The target was the phosphatase YidA from Megamonas, or possibly a single domain of it, and the binder was a nanobody (VHH) of 116 residues. Nothing here was measured: the structures were computed, and every effect on binding was a judgement drawn from how favorably a structure prediction rated the interface.

Target sequence: MSIKLFATDLDGTLLNKNGEISPANKQAIKEMAKEGIIPTIATGRMYEASRRFAEQLELDVPIITYNGALIKSVSGKVYFEGFLPPKIVSEIYDYCKEMKYYFQTYQDDKLYYEAYTDKTRGYEEGINIKGCAIGEKVYELVDRIPKILVITTSNEESDEVARLFNEKFSGQAHAAKSQFNYVEIMAPNISKASGLHHLAEKLGLGIDEVMAIGDANNDVPMLKVAGFSAVMGSAKDDVKACGDVVVGDCEHDGVAEAIYKYVLKKDI

Starting binder: QVQLQESGGGLVQAGGSLRLSCAASGNISRFRLLGWYRQAPGKEREFVAGIISDNTIYADSVKGRFTISRDNAKNTVYLQMNSLKPEDTAVYYCAARERGALDAYWGQGTQVTVSS

The two are predicted to dock like this:
């Protein structure tokens, strides 16, 4: 098996708790790239919140954003878009309103919500992005929606919200958690796995030539389909079962460990 | 296309041991995951132990007490369960997942009941 493309998640994987790429992770990615193995990003984040990391890594290929719903180059060229259908978006907004779920939505790589709250502040600070409070007009944003995010207060609440979404919208949308309080809602055929398939095809690669690394439930599809995969040590056991190996967590350079041990096959 | 059949479940006292077997109708050496999952009443199915490629992974709740193994010649996966607790009471399912697949093949399950 020969790995040609290396796809890493950002939050909880490549990025440490300060939201930065460690020197060790950056060095490992540079060494791998010099050997002709292409690095890329596969993230749930919006494009603008991801692009600066792609620049830091000097990536030559498109990055996978919005959990696979948008594949876009650092220079801004769009390679793939997979939007929720407008009718389904409208139904999701109505459901969130009925259930009194906080939600936020995205259009044209901009963040929108009904009102500014502690949840909006926490999200914006966490990924260094400013959104727009637009009141009830948020329910009118139904075109070109790559994902909807519901933010909760606990693991238990997020598990229940994701379960209820997957029941209600089976076949029309699907929900996956990206962290304890984030429920990511995408079109039913959109995942980090579909993103990897599209990118690999555009690069003339087979999925068996792709390595993936991640830590959360929204990473599971790419961990399963990639030719080889590593799971961060901080992940839940059921996520670890979806990869080939377990590495250190994001505070212990797990991405660098994965690259040196399994891509470059160097002693560390 | 692959059928999985679990056996070896039953009733056991706390602190006891059981060995589960999962017989496959085809060659198990080709699967990326060979694993055991369990489902307690009113709970979701959860991962117990797996052989993934050449590595073993255990859920934290069973680490040190359970051992997964395989016999490729017999196309069989085993789960040795020691120091059993009432919390281990569940239906245990064998799973096999091919490389590149999202979905697994599942057995019908075998009941394990641990009495105090």
């Amino acid at each position: 098996m020969s790995i040609k493309l290396f796809a890493t998640d950002l939050d909880g994987t490549l990025l440490n708790k300060n939201g930065e790429i460690s020197p060790a992770n950056k060095q490992a990615i540079k060494e791998m790239a010099k050997e002709g193995i292409i690095p890329t990003i596969a993230t749930g984040r919006m494009y603008e919140a991801s692009r600066r990391f792609a620049e830091q890594l000097e990536l030559d290929v498109p990055i996978i954003t919005y959990n696979g719903a948008l594949i876009k180059s650092v220079s801004g060229k769009v390679y793939f878009e997979g939007f929720l259908p407008p009718k389904i978006v409208s139904e999701i907004y109505d459901y969130c309103k009925e259930m009194k779920y906080y939600f936020q939505t995205y259009q044209d790589d901009k963040l929108y919500y009904e009102a500014y709250t502690d949840k909006t502040r926490g999200y914006e600070e966490g990924i260094n992005i400013k959104g727009c409070a637009i009141g009830e007009k948020v329910y009118e944003l139904v075109d070109r929606i790559p994902k909807i995010l519901v933010i909760t207060t606990s693991n238990e609440e997020s598990d229940e919200v994701a379960r209820l979404f997957n029941e209600k919208f089976s076949g029309q949308a699907h929900a996956a958690k990206s962290q304890f309080n984030y429920v990511e809602i995408m079109a039913p055929n959109i995942s980090k796995a579909s993103g990897l398939h599209h990118l690999a095809e555009k690069l003339g690669l087979g999925i068996d030539e792709v390595m993936a690394i991640g830590d959360a439930n929204n990473d599971v599809p790419m961990l399963k389909v990639a030719g080889f995969s590593a799971v961060m040590g901080s992940a839940k056991d059921d996520v670890k079962a979806c990869g080939d190996v377990v590495v250190g967590d994001c505070e212990h350079d797990g991405v660098a460990e994965a690259i040196y041990k399994y891509v470059l096959k160097k002693d560390i | 296309q692959v059928q999985l059949q679990e056996s070896g479940g039953g009733l056991v006292q706390a602190g006891g041991s059981l060995r589960l077997s999962c017989a496959a109708s085809g060659n198990i050496s080709r699967f990326r995951l060979l694993g055991w999952y369990r489902q307690a009443p009113g709970k979701e199915r959860e991962f117990v132990a797996g052989i993934i490629s050449d590595n073993t992974i255990y859920a934290d709740s069973v680490k040190g007490r359970f051992t997964i193994s395989r016999d490729n010649a017999k196309n069989t996966v085993y789960l040795q369960m020691n120091s059993l607790k009432p919390e281990d009471t569940a239906v245990y399912y064998c799973a096999a997942r091919e490389r590149g697949a999202l979905d697994a093949y599942w057995g019908q399950g075998t009941q394990v009941t641990v009495s105090s």

The site lay near the target's C-terminus. It comprised two helical stretches (P221, K224 and V225; D237, D238 and K240 to C242), the loop residues A226, G227, G243 and D244, and F228 on a strand. Residues are numbered sequentially along each chain, without an antibody numbering scheme.

In the starting model, the binder's CDR2 and framework F47 lay against the target between D237 and D244, while CDR1 and CDR3 reached the region around K224. Each step made one or two swaps in the parent sequence, meaning the best design up to that point.

## Step 1: R32T

When R32T was applied to the binder, predicted binding fell sharply. In the parent, R32 of CDR1 hydrogen-bonded to the target's S229 and to the backbone of K224 and A226, and formed a salt bridge with D244. The variant could not be placed on the target with confidence. Threonine is short and uncharged, so it probably could not reach these partners or complement D244.

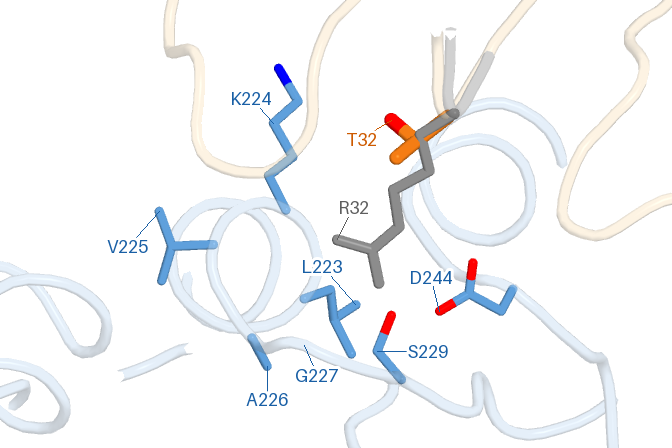
R32T near target K224, A226, S229 and D244, overlaid on the parent's pose, with the old side chain gray, the new one orange and target residues blue. The close-ups each come from a single predicted structure, whose polar contacts are dashed; the text follows the consensus of the predictions, so the two can differ.

## Step 2: R32K

R32K on the binder left predicted binding far below that of the parent sequence. Lysine kept the positive charge and much of the length, yet no reliable binding geometry emerged. Arginine's flat guanidinium group can donate hydrogen bonds to several separated acceptors at once, which lysine's single amino group does less well. Charge alone thus appeared insufficient here.

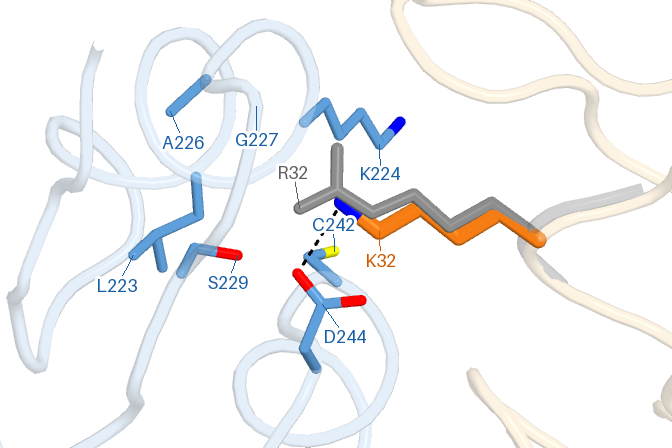
R32K with target K224, A226, S229 and D244.

## Step 3: A59Q and L102K

All told, the A59Q and L102K variant was predicted to bind much more weakly. The binder's A59, in CDR2, had rested against target D237. L102, in CDR3, had nestled against P221, K224 and V225, with its backbone hydrogen-bonded to K224. The variant's placement was uncertain. Lysine may have been ill suited to a largely nonpolar patch beside another lysine, or glutamine may have crowded D237; the two effects could not be separated.

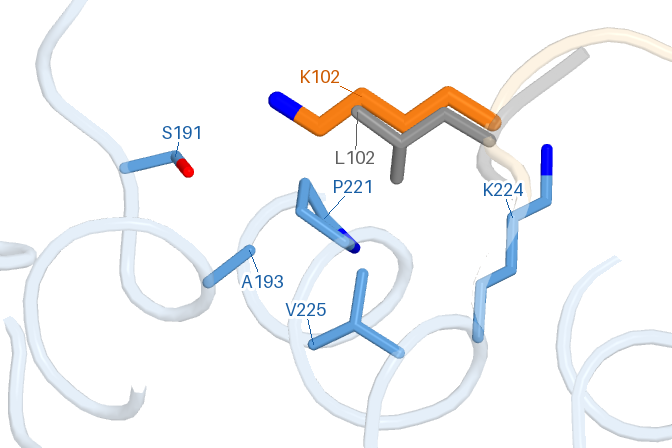
L102K near target P221, K224 and V225, overlaid on the parent's pose.

## Step 4: L102F

For L102F, computed binding was much lower. Leucine's contacts with target P221, K224 and V225 gave way to a complex that could not be modelled with confidence. Since phenylalanine is also hydrophobic, the likely difficulty was shape, with a broad, rigid ring replacing a smaller branched side chain.

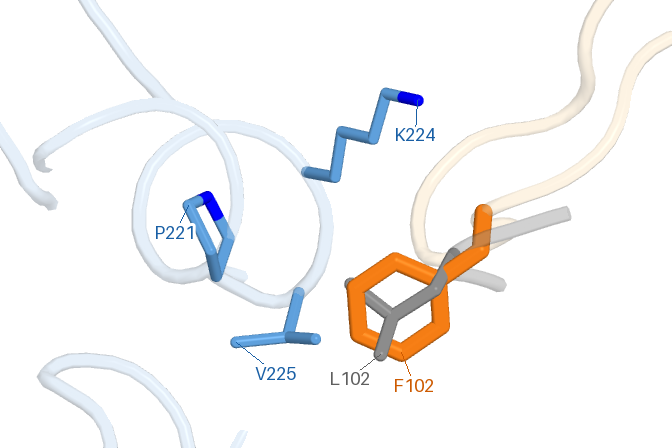
L102F with target P221, K224 and V225.

## Step 5: A101S

Predicted affinity following A101S, with the parent sequence as reference, decreased greatly. A101 in CDR3 had only grazed target K224, yet the serine variant found no dependable position on the target. The contacts did not explain so large an effect from one added hydroxyl group.

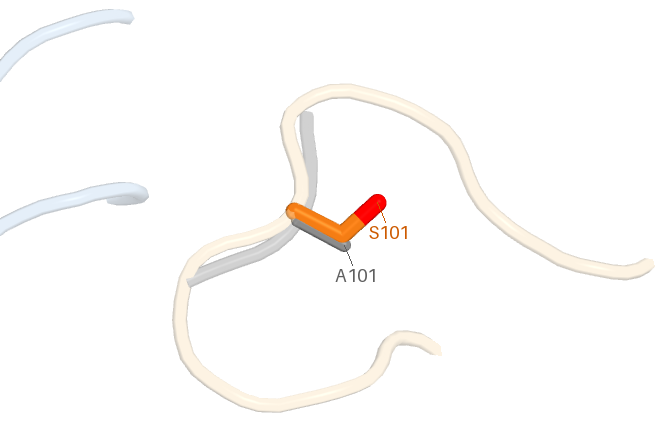
A101S, with no target residue near enough to be drawn.

## Step 6: R32K and S53T

When R32K and S53T were applied together, predicted binding went down. Both original residues had engaged target D244, R32 through its salt bridge and S53, in CDR2, through a hydrogen bond. Threonine retained a hydroxyl group, but the variant again lacked a trustworthy pose. The drop was less severe than with R32K alone, although two uncertain models gave little basis for calling S53T helpful.

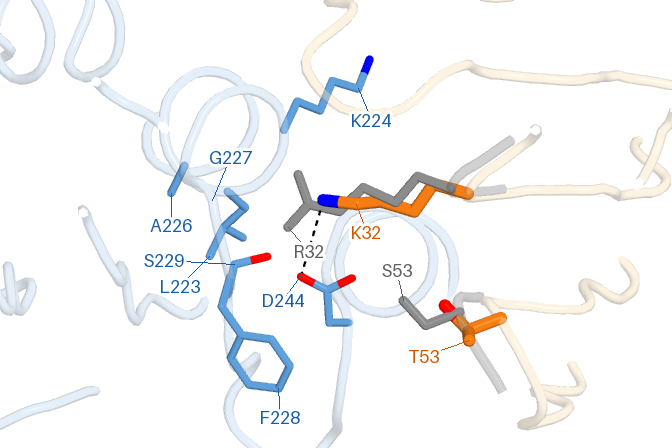
R32K and S53T with target K224, A226, S229 and D244.

## Step 7: L33I and L102P

L33I with L102P put predicted binding far below that of the parent sequence. L33 in CDR1 had made only marginal contact with target A241, and the variant's position on the target was unresolved. Proline lacks both leucine's reach and a backbone NH, so it could have disturbed the packing and the hydrogen bond to K224. A contribution from L33I could not be excluded.

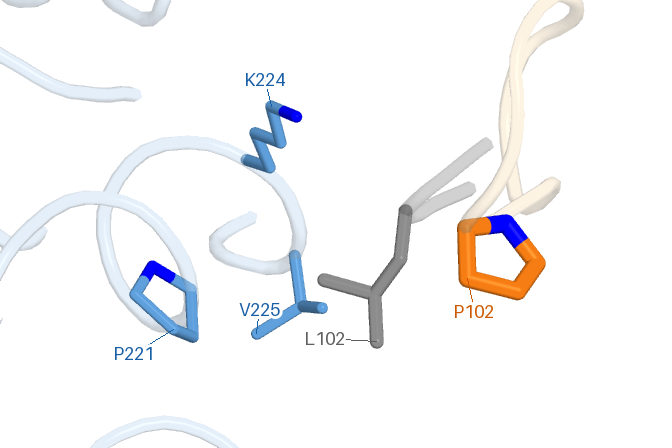
L102P near target P221, K224 and V225, overlaid on the parent's pose.

## Step 8: R97Y

Overall, the R97Y variant was expected to bind much more weakly. R97 in CDR3 had lain against target K224, bringing two positive charges close together. Tyrosine removed that repulsion, but no convincing complex resulted. Its ring may have been a poor substitute for arginine's flexible chain in this space.

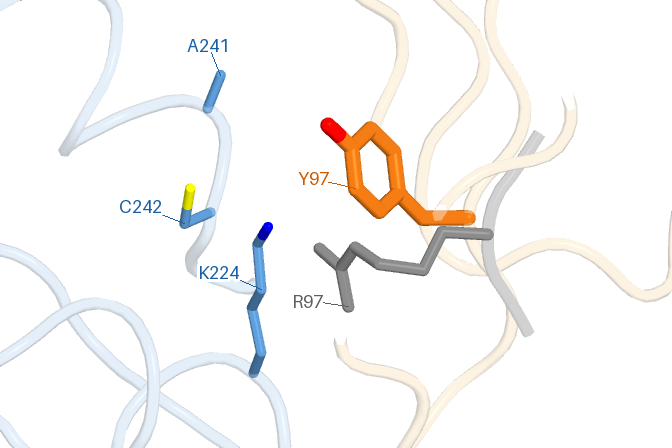
R97Y with target K224, A241 and C242.

## Step 9: R97L

For R97L, modelled binding was also much lower. Leucine offered a smaller, nonpolar replacement for the arginine beside target K224, and this variant too could not be positioned reliably. Together with R97Y, it suggested that simply removing the positive charge was not enough.

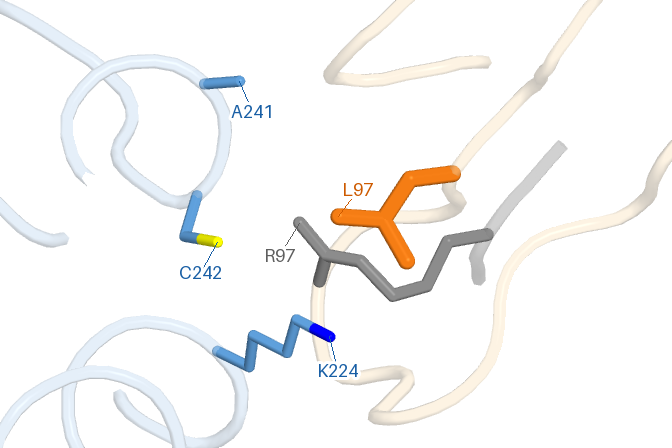
R97L with target K224, A241 and C242.

## Step 10: Y58M and R97D

Predicted affinity following Y58M and R97D increased, and this variant became the parent sequence. Binder position 58, in CDR2, only brushed target D237 before and after. At position 97, aspartate replaced the like-charge pairing with an opposite charge, though it contacted K224 only lightly and formed no salt bridge.

The binder's R32 also shifted. It gave up its salt bridge with D244, gained hydrogen bonds to the backbone of A241 and G243, and settled against C242. A negative charge near K224 could explain why aspartate fared differently from tyrosine and leucine, but neither swap was tested alone, so the gain belonged to the pair.

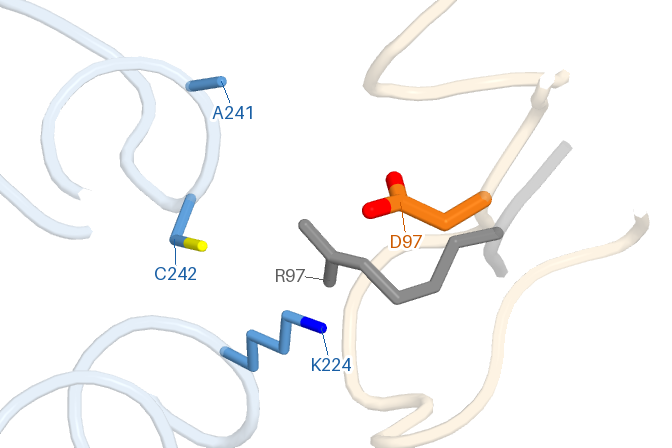
R97D with target K224, A241 and C242.

## Step 11: R32F and R99Y

When R32F and R99Y were applied to the new parent, predicted binding dropped steeply. R32 had been bonded to the target backbone at A241 and G243, while R99 in CDR3 hydrogen-bonded to the backbone of G227 and now formed a salt bridge with D244. No credible pose remained. Two aromatic rings probably could not replace these charged hydrogen-bond donors, although the share due to each swap was unknown.

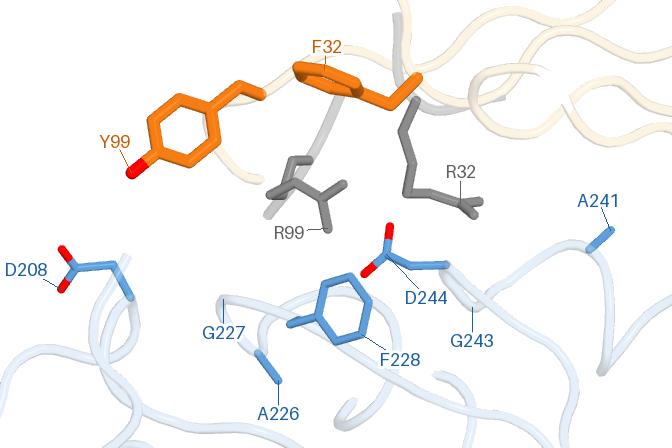
R32F and R99Y near target G227, A241, G243 and D244, overlaid on the parent's pose.

## Step 12: L33M

L33M on the binder raised predicted binding above that of the parent sequence, and the swap was carried forward. Methionine, like leucine, had only glancing contact with target A241. The changes appeared elsewhere: the binder's I57 gained contacts with D237 and A241, while the backbone of D60 lost a hydrogen bond to D237. The flexible methionine may have let CDR2 settle more closely against the helix, which would make its benefit indirect.

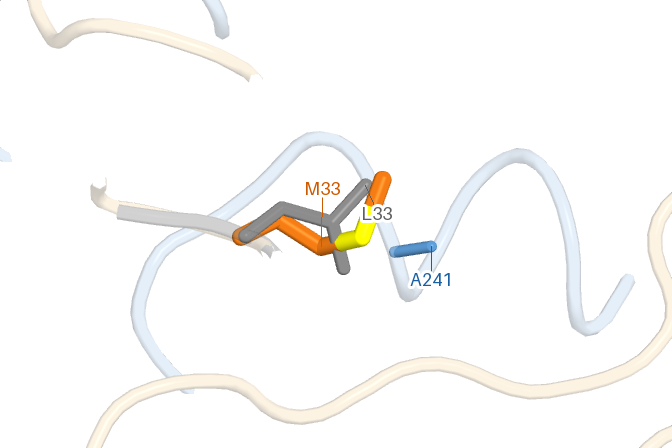
L33M with target A241.

## Step 13: L102F

On this parent, the L102F variant was predicted to bind much more weakly. L102 had fitted against target P221 and V225 and kept its backbone hydrogen bond to K224, whereas F102 held no consistent contact with the target. The same result in two backgrounds strengthened the inference that this patch suited leucine's shape.

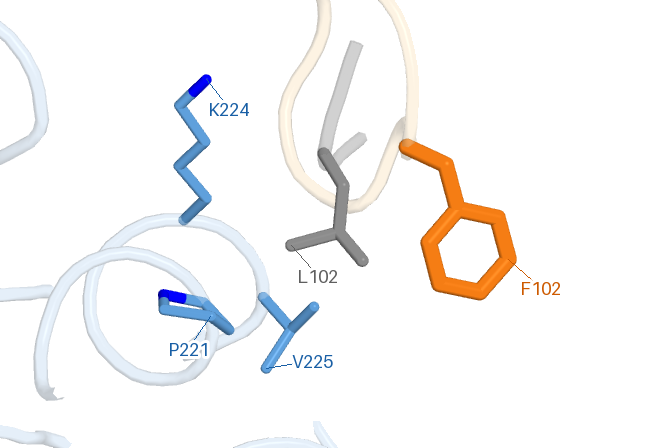
L102F with target P221, K224 and V225.

## Step 14: I52V

For I52V, predicted binding was essentially steady, and the parent sequence was retained. Valine at this CDR2 position lay against target A241 and D244, just as isoleucine had. Both are β-branched and nonpolar, and isoleucine's extra carbon apparently added little.

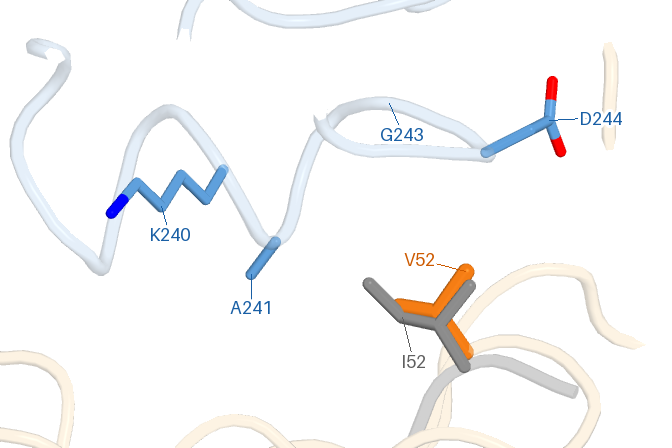
I52V with target K240, A241, G243 and D244.

## Step 15: D97G and L102Q

Computed affinity following D97G and L102Q decreased greatly relative to the parent sequence. D97 had lightly contacted target K224 and A241, and L102 had covered P221 and V225. The variant could not be confidently located on the target. Glycine removed the negative charge and may have loosened CDR3, while glutamine brought a polar amide to a nonpolar patch; either could have caused the loss.

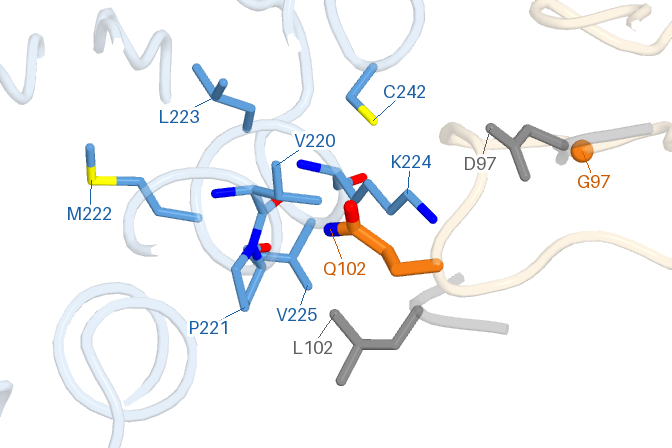
D97G and L102Q near target P221, K224, V225 and C242, overlaid on the parent's pose.

## The resulting design

The best design was the one from step 12, carrying L33M, Y58M and R97D. It was predicted to bind far better than the starting nanobody, although its modelled interface was only moderately confident.

Final binder: QVQLQESGGGLVQAGGSLRLSCAASGNISRFRMLGWYRQAPGKEREFVAGIISDNTIMADSVKGRFTISRDNAKNTVYLQMNSLKPEDTAVYYCAADERGALDAYWGQGTQVTVSS

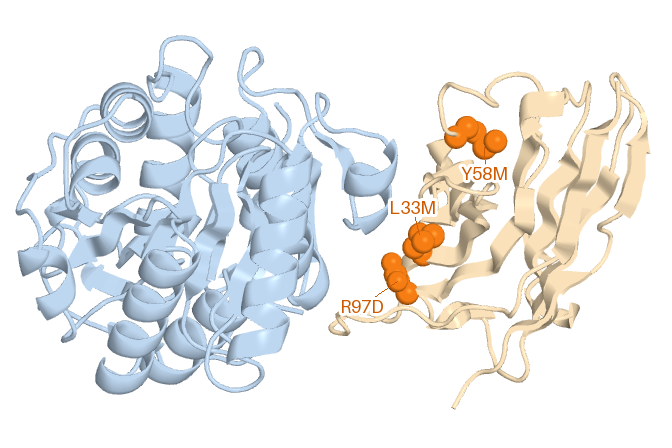
The final complex, with the target pale blue, the binder pale orange and the side chains that differ from the start shown as orange spheres.

## What the target wanted

The predictions favored arginine at binder position 32, where it finally hydrogen-bonded to the target backbone at A241, C242 and G243. R99 complemented it by engaging G227 and D244, though its importance was never tested alone. Leucine was favored at 102, against P221 and V225, with the binder backbone at 100 and 102 bonding to K224. Nonpolar F47, I52 and I57 covered the surface from D237 to D244, and valine served about equally well at 52.

At the margins, the predictions favored methionine at 33, and aspartate at 97 together with methionine at 58. They argued against threonine or lysine at 32, tyrosine or leucine at 97, serine at 101 and phenylalanine at 102. Lysine, proline and glutamine at 102 also fared poorly, though only in double swaps. The best predicted binding came from preserving the interface's arginines 32 and 99 and leucine 102 while adjusting the residues around them.